# Reshaping a minibinder against a DUF2019 protein

We begin with a helical minibinder of 84 residues, modelled against a DUF2019 domain-containing protein from Hyphomicrobiales. None of the binders here has been made or assayed, so every structure and every effect on binding is a prediction.

The target sequence: MKRDEDLGALSSEEIVKRFEQLCIEQYDAMDREERGRVNRLVWRIHALEMELKSRPGDQRRLLRRFFGHSNMQVRLSAAHANLAIDYPAARREIQDIADSKWGPQCGDAGMTLINLDNGIYRPT

The starting binder: GAREKLQKLIAEVRASDDEEEVRRLAGEINIIIFQNDISEDDFREAAFAVVKKIAGEEAAKEIMKRLDGLPEDTRRFHFFRGLS

Co-folded model of the target and the binder:
């Protein structure tokens, strides 16, 4: 892991903003079929989620504001991050994305629902 | 190399009857897959082995079939996100 990111020094609001920015970058990378960039962004977004999770009260709850976001990757990633916090709301968001038929995000959402139902994906 | 480590982990998944051990091994597999240039075929083999142990063979077959409709990098993310 790249050691030069000090997420602990950032406020939760700064991390939330960076989460949005990276998800928008990931959307662009997916749209351009830049698979290496998509993959590297997975780890950066994951690190932001884990930092928020580690903070008192599980600050992933702050990402709830991104439900219904205009960017579908922001929307989907925020819903994933809240499955362990407010399952009914996060699942509803993921279902809505799957039903939208929009881009690769609708397929990703559909697969997420399947993995949840089969016990493969256990949000924590 | 990374491929040999991956194949050893897959063999351990196949040999295990303990779901929590399978999930721990899947976490190790996830690290290898995202830190190395692992082929799609090797990823699919690992994913099938893990899903079969968790959800059963018929569910695994259906899930692998549905993966064909997803972008490569998001497939890998989805299969290992909840295991780490």
């Amino acid at each position: 892991m790249k050691r030069d990111e000090d997420l602990g020094a950032l406020s939760s609001e700064e991390i939330v903003k960076r989460f949005e920015q990276l998800c928008i970058e990931q959307y662009d990378a997916m749209d351009r079929e830049e698979r290496g960039r998509v993959n590297r962004l997975v780890w950066r977004i994951h690190a932001l989620e884990m930092e928020l999770k580690s903070r008192p009260g599980d600050q992933r709850r702050l990402l709830r504001r991104f439900f219904g976001h205009s960017n579908m990757q922001v929307r989907l990633s925020a819903a994933h991050a809240n499955l362990a916090i407010d399952y009914p709301a996060a699942r509803r968001e993921i279902q809505d994305i799957a039903d939208s038929k929009w881009g690769p995000q609708c397929g990703d959402a559909g697969m997420t629902l399947i993995n949840l139902d089969n016990g493969i994906y256990r949000p924590t | 190399g990374a491929r040999e480590k991956l194949q050893k982990l897959i063999a351990e998944v196949r040999a295990s009857d303990d779901e929590e051990e399978v999930r721990r091994l899947a976490g190790e597999i996830n690290i290898i897959i995202f830190q190395n240039d692992i082929s799609e075929d090797d990823f699919r083999e690992a994913a099938f082995a893990v899903v079969k142990k968790i959800a059963g063979e018929e569910a695994a077959k259906e899930i692998m079939k549905r993966l064909d409709g997803l972008p490569e990098d998001t497939r890998r993310f989805h299969f290992f996100r909840g295991l780490s």

The binder's helices 2, 3 and 4 gather around a target loop running from Gly119 to Arg122. Its helix 5 lies across the target's helices, reaching Arg35 and Val42 on one side and Asp108 and Met111 on the other. Each step makes one swap in the baseline, the best design so far.

## Step 1: Phe34→His

The binder's Phe34, in helix 2, rests against the target's Asn39 and Trp43. With histidine there, the design scores level with the baseline, and we keep phenylalanine. His34 makes a backbone hydrogen bond with Asn39 but leaves Trp43, while the binder's Asp37 gains a salt bridge to the target's Arg35. The gains and losses may simply cancel.

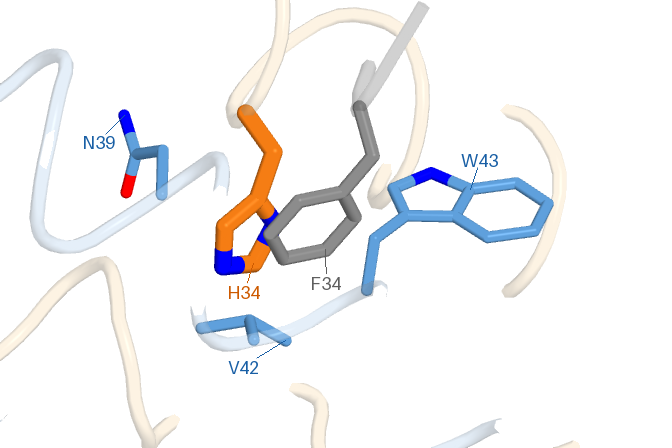
Phe34→His beside target Asn39, Val42 and Trp43, with the old side chain gray, the new one orange and the target's residues blue. In every panel, a dashed line is a polar contact in that particular model; only those that persist from model to model count as bonds in the text.

## Step 2: Arg23→Ile

Also in helix 2, the binder's Arg23 hydrogen-bonds to the backbone of the target's Gly119 and Ile120 and lies against its Arg122, despite their shared charge. Isoleucine brings a large predicted loss and is dropped. The variant cannot be placed reliably on the target. A short hydrocarbon side chain cannot make those hydrogen bonds, which probably help hold the loop.

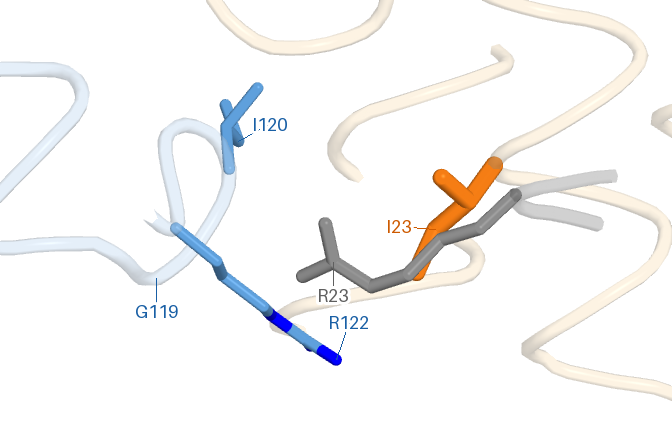
Arg23→Ile with target Gly119, Ile120 and Arg122.

## Step 3: Phe77→Ala

In binder helix 5, Phe77 leans on the target's Val42. Cutting it back to alanine leaves predicted binding about the same, and the baseline stands. Ala77 has no steady contact, and the binder's Phe34 slips off the target's Trp43. Apparently the ring contributes little in this pose.

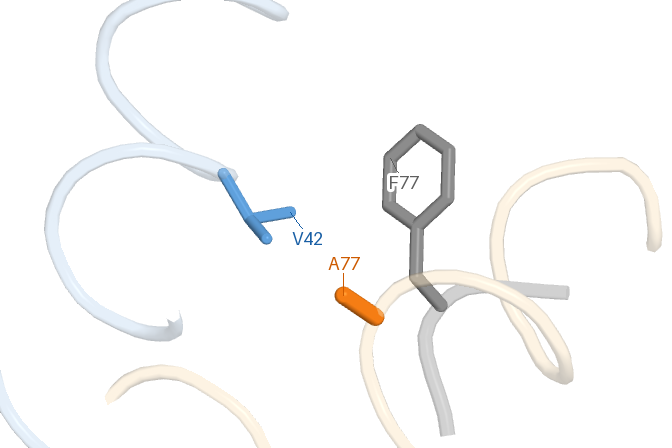
Phe77→Ala next to target Val42.

## Step 4: Ile54→Tyr

The binder's Ile54, in helix 3, is one of several nonpolar residues around the target's Ile120. The tyrosine version is a poorer predicted binder, so isoleucine stays. With no trustworthy pose to inspect, we can only suspect that a long ring with a polar tip fits this greasy space badly.

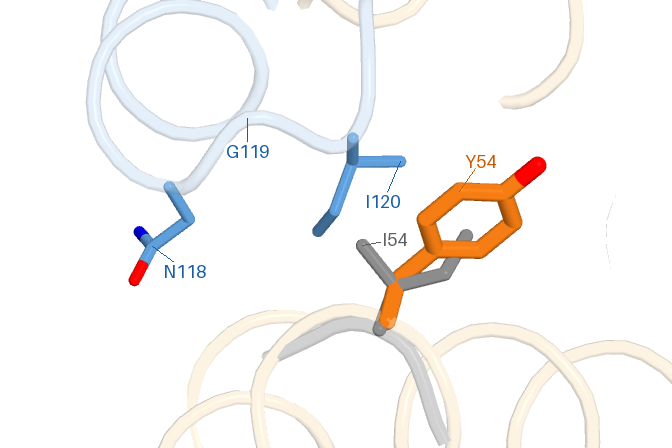
Ile54→Tyr, with the variant laid onto the earlier design's pose, near target Asn118, Gly119 and Ile120.

## Step 5: Asp73→Met

Asp73, early in binder helix 5, touches the target's Arg35 without forming a salt bridge. Methionine is expected to enhance affinity, and this design becomes the baseline. Met73 spreads across the target's Glu33, Glu34, Arg35 and Val38. Its flexible, nonpolar chain likely suits the valine and the carbon stems of the charged residues, and the swap also removes a negative charge near the glutamates.

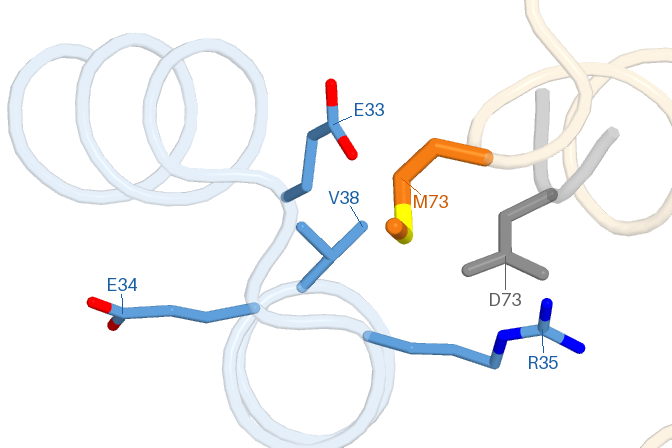
Asp73→Met, with the old binder laid onto the new pose, among target Glu33, Glu34, Arg35 and Val38.

## Step 6: Val51→Ile

In the current baseline, Val51 of binder helix 3 only grazes the target's Ile120. Isoleucine makes no appreciable difference to the modelled interaction, and valine remains. The contact is just as faint afterward, so the added carbon seems to find nothing more to cover.

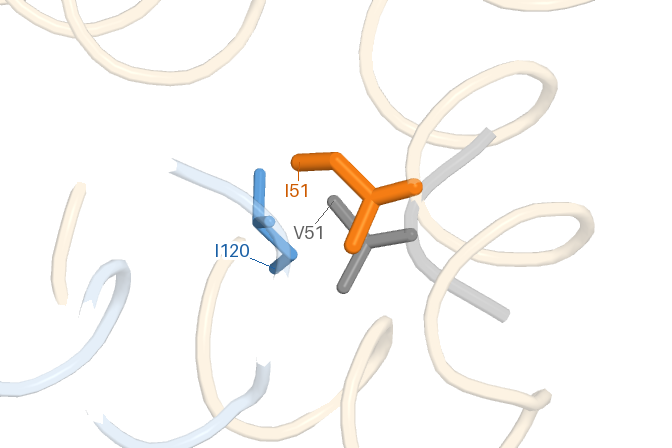
Val51→Ile beside target Ile120.

## Step 7: Arg23→Lys

We return to the binder's Arg23, bonded to the target backbone at Gly119 and Ile120 and lying along Arg122. Lysine scores far below the baseline and is set aside. No dependable pose emerges, although the positive charge is preserved. What seems to count is arginine's flat guanidinium group, which can donate hydrogen bonds over a wider span than lysine's single amine.

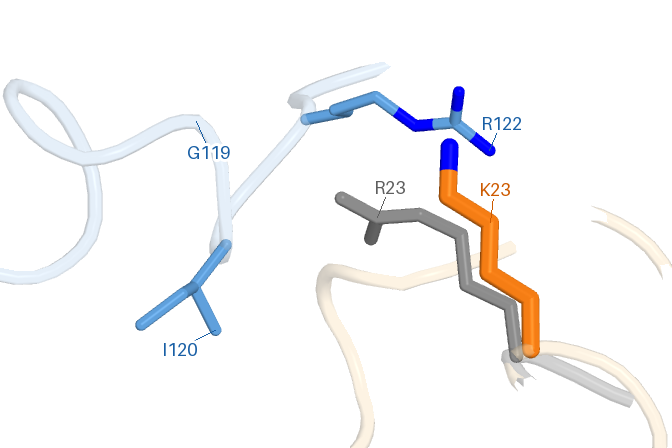
Arg23→Lys, with the variant laid onto the earlier design's pose, near target Gly119, Ile120 and Arg122.

## Step 8: His78→Phe

His78, in binder helix 5, now sits against the target's His80 and Asp108. With phenylalanine the modelled interaction gets stronger, and we carry the swap forward alongside Met73. The new ring meets the target's Met111 and Asn115. Nearby, the binder's Phe80 reaches Val42 and Trp43, and its Arg81 gains a hydrogen bond to His80 while giving up a salt bridge to Glu49. A large nonpolar ring plausibly suits this surface, though the shifted neighbors may share in the effect.

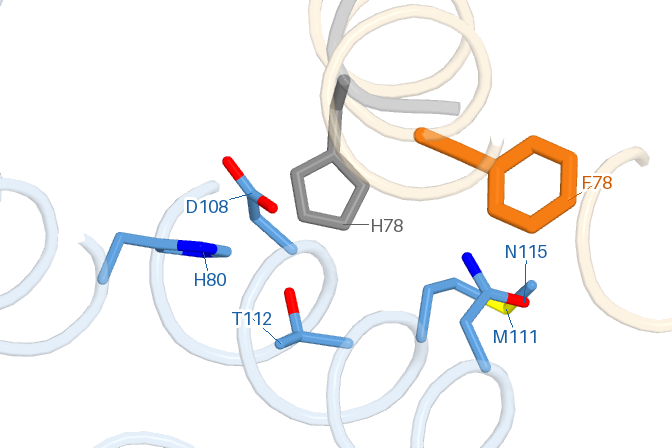
His78→Phe with target His80, Asp108, Met111, Thr112 and Asn115.

## Step 9: Phe80→Pro

The binder's Phe80, at the end of helix 5, covers the target's Val42 and Trp43. The proline variant scores about even with the baseline, which stays in place. Pro80 just brushes Val42, so the ring's contacts appear dispensable. Proline usually disrupts helices, but may do little harm where one is ending anyway.

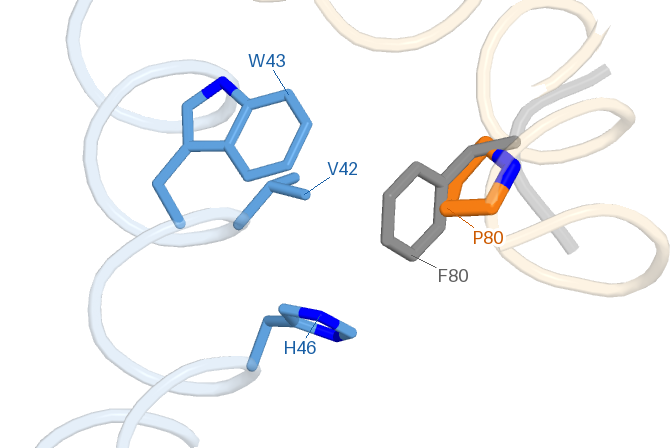
Phe80→Pro near target Val42, Trp43 and His46.

## Step 10: Leu70→Arg

In the binder loop before helix 5, Leu70 nestles against the target's Gly107 and Met111. Arginine is expected to reduce affinity, and we keep leucine. Arg70 hydrogen-bonds to the Gly107 backbone but abandons Met111. The binder's Phe78 also loses Met111, and its Met73 loses Val38. That nonpolar packing seems worth more than the new hydrogen bond, even with the salt bridge from binder Arg81 to target Glu49 restored.

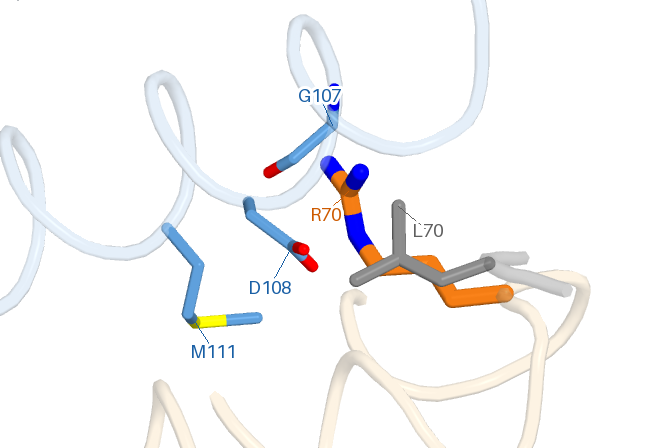
Leu70→Arg with target Gly107, Asp108 and Met111.

## Step 11: Arg23→Trp

The binder's Arg23 still bonds to the target's Gly119 and Ile120 and rests on Arg122. Tryptophan gives a predicted loss and is not kept. Its ring lies on Ile120 and Arg122, but the backbone hydrogen bonds are gone. Covering the loop appears to be no substitute for bonding to it.

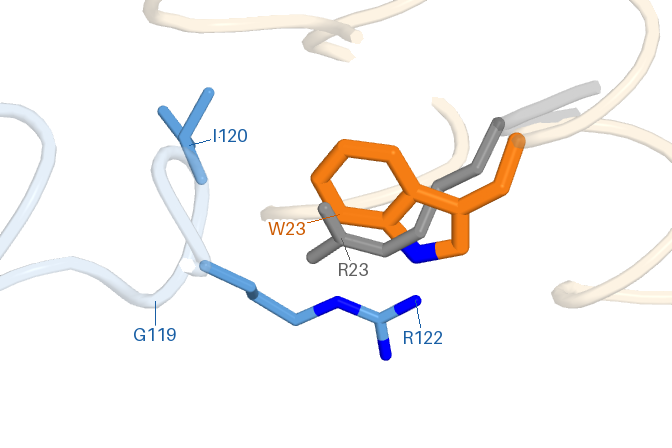
Arg23→Trp against target Gly119, Ile120 and Arg122.

## Step 12: Arg23→Glu

Now we reverse the charge of the binder's Arg23, which sits close to the target's positive Arg122 as it bonds to the loop backbone. The modelled interaction gets weaker, so arginine stays. Glu23 does form a salt bridge with Arg122, as does the binder's Glu19, but its Glu20 loses one. A carboxylate cannot donate hydrogen bonds to backbone carbonyls, and those bonds probably outweigh the better charge match.

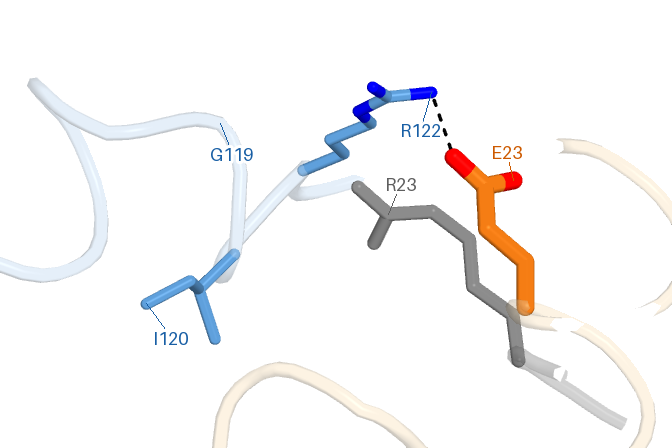
Arg23→Glu with target Gly119, Ile120 and Arg122.

## Step 13: Asn30→Tyr

Asn30, in binder helix 2, makes only glancing contact with the target's Trp43. Tyrosine leaves predicted affinity essentially unchanged, and the baseline holds. Tyr30 does settle against Trp43, and the contacts do not explain why that earns nothing.

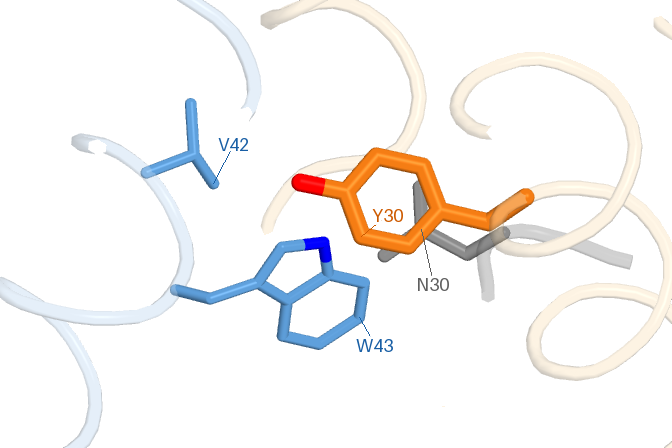
Asn30→Tyr near target Val42 and Trp43.

## Step 14: Arg81→Glu

Just past helix 5, the binder's Arg81 touches the target's Leu76 and His80, hydrogen-bonds to that histidine and forms a salt bridge with Asp108. The glutamate version is a poorer predicted binder, and we discard it. Glu81 retains only its packing against His80, and the binder's Phe80 leaves Val42 and Trp43. Since step 9 gave up that ring at no clear cost, the likelier cause is the loss of arginine's polar bonds, with a negative charge now near Asp108.

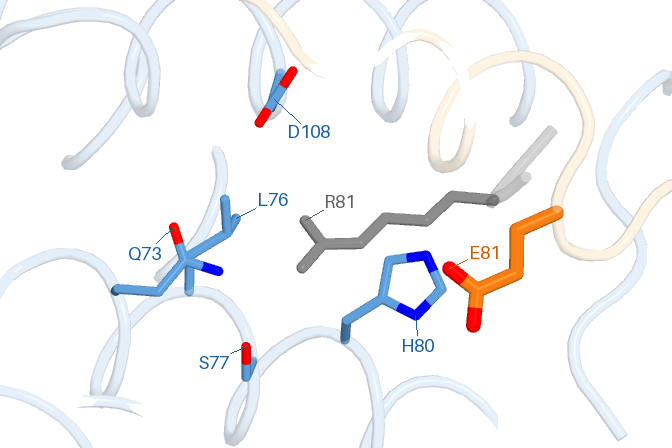
Arg81→Glu among target Gln73, Leu76, Ser77, His80 and Asp108.

## Step 15: Phe34→His

We repeat the swap from step 1, now in a binder carrying Met73 and Phe78, where Phe34 contacts the target's Asn39, Val42 and Trp43. The result is a large predicted gain and a new baseline. His34 hydrogen-bonds to Asn39 through both backbone and side chain, while staying against Val42 and Trp43. Helix 5 also rearranges: the binder's Phe78 leaves Met111 for Gln26 and Met30, and its Phe77 trades Met30 and Val42 for Asn39.

This time histidine adds polar bonds without giving up the packing, which may explain the difference. The earlier swaps seem to make that possible, but we cannot tell whether it takes one or both.

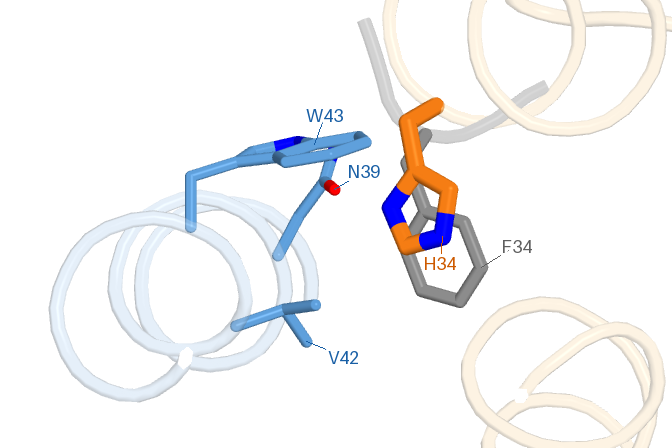
Phe34→His with target Asn39, Val42 and Trp43.

## Step 16: Phe78→Val

The binder's Phe78 now lies among the target's Gln26, Met30, Val38 and Val42. Valine scores below the baseline, so phenylalanine stays. Val78 touches Asp108 and Met111 instead. The binder's Met73 loses Val38, and its His34 loses Val42 and the backbone bond to Asn39, though it gains a hydrogen bond to Trp43. Valine is probably too small to fill the ring's place, so being nonpolar seems insufficient here.

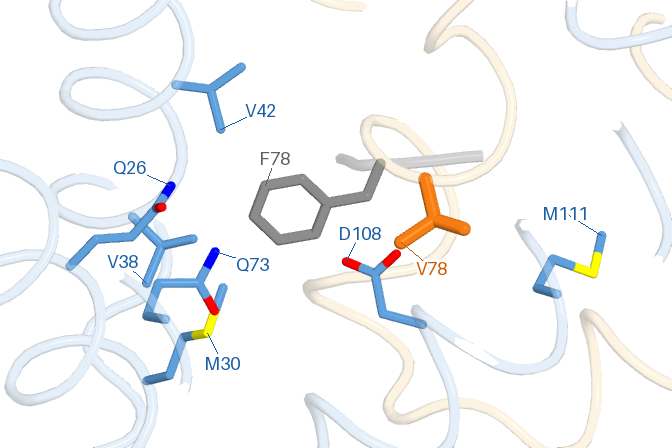
Phe78→Val with target Gln26, Met30, Val38, Val42, Gln73, Asp108 and Met111.

## The resulting design

The best design carries Asp73→Met, His78→Phe and Phe34→His. It is a far better predicted binder than the start, and its interface is modelled with confidence.

Its sequence: GAREKLQKLIAEVRASDDEEEVRRLAGEINIIIHQNDISEDDFREAAFAVVKKIAGEEAAKEIMKRLDGLPEMTRRFFFFRGLS

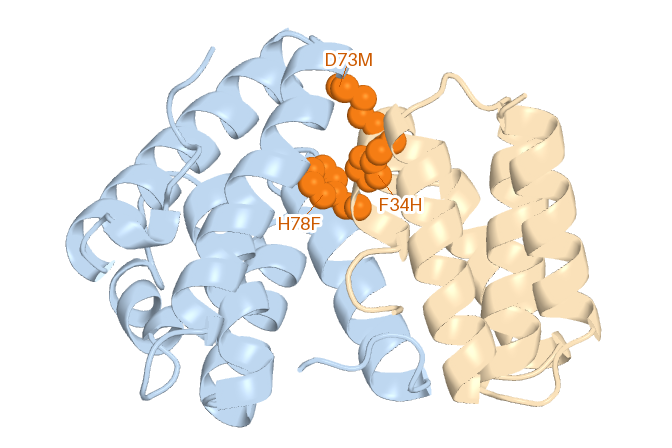
The whole final complex, with the target pale blue, the binder pale orange and the side chains that differ from the start as orange spheres.

## What this target wants

At the target's Gly119 to Arg122 loop, the predictions favor arginine at binder position 23, bonded to the backbone. Isoleucine, lysine, tryptophan and glutamate all fall short. Around the target's Ile120, they favor keeping the aliphatic Ile54 over a bulky tyrosine.

On the target's helices, they favor nonpolar packing: methionine at binder position 73 and phenylalanine at 78, over Met30 and Val38, and leucine at 70 against Gly107 and Met111. Avoid a charged residue like aspartate at 73 or arginine at 70, or a small one at 78.

Among the polar contacts, they favor arginine over glutamate at binder position 81, facing Asp108, and histidine at 34, facing Asn39, though the histidine helps only in the design with Met73 and Phe78. The swaps tried at binder positions 30, 51, 77 and 80 make little predicted difference, so a visible contact need not be an important one.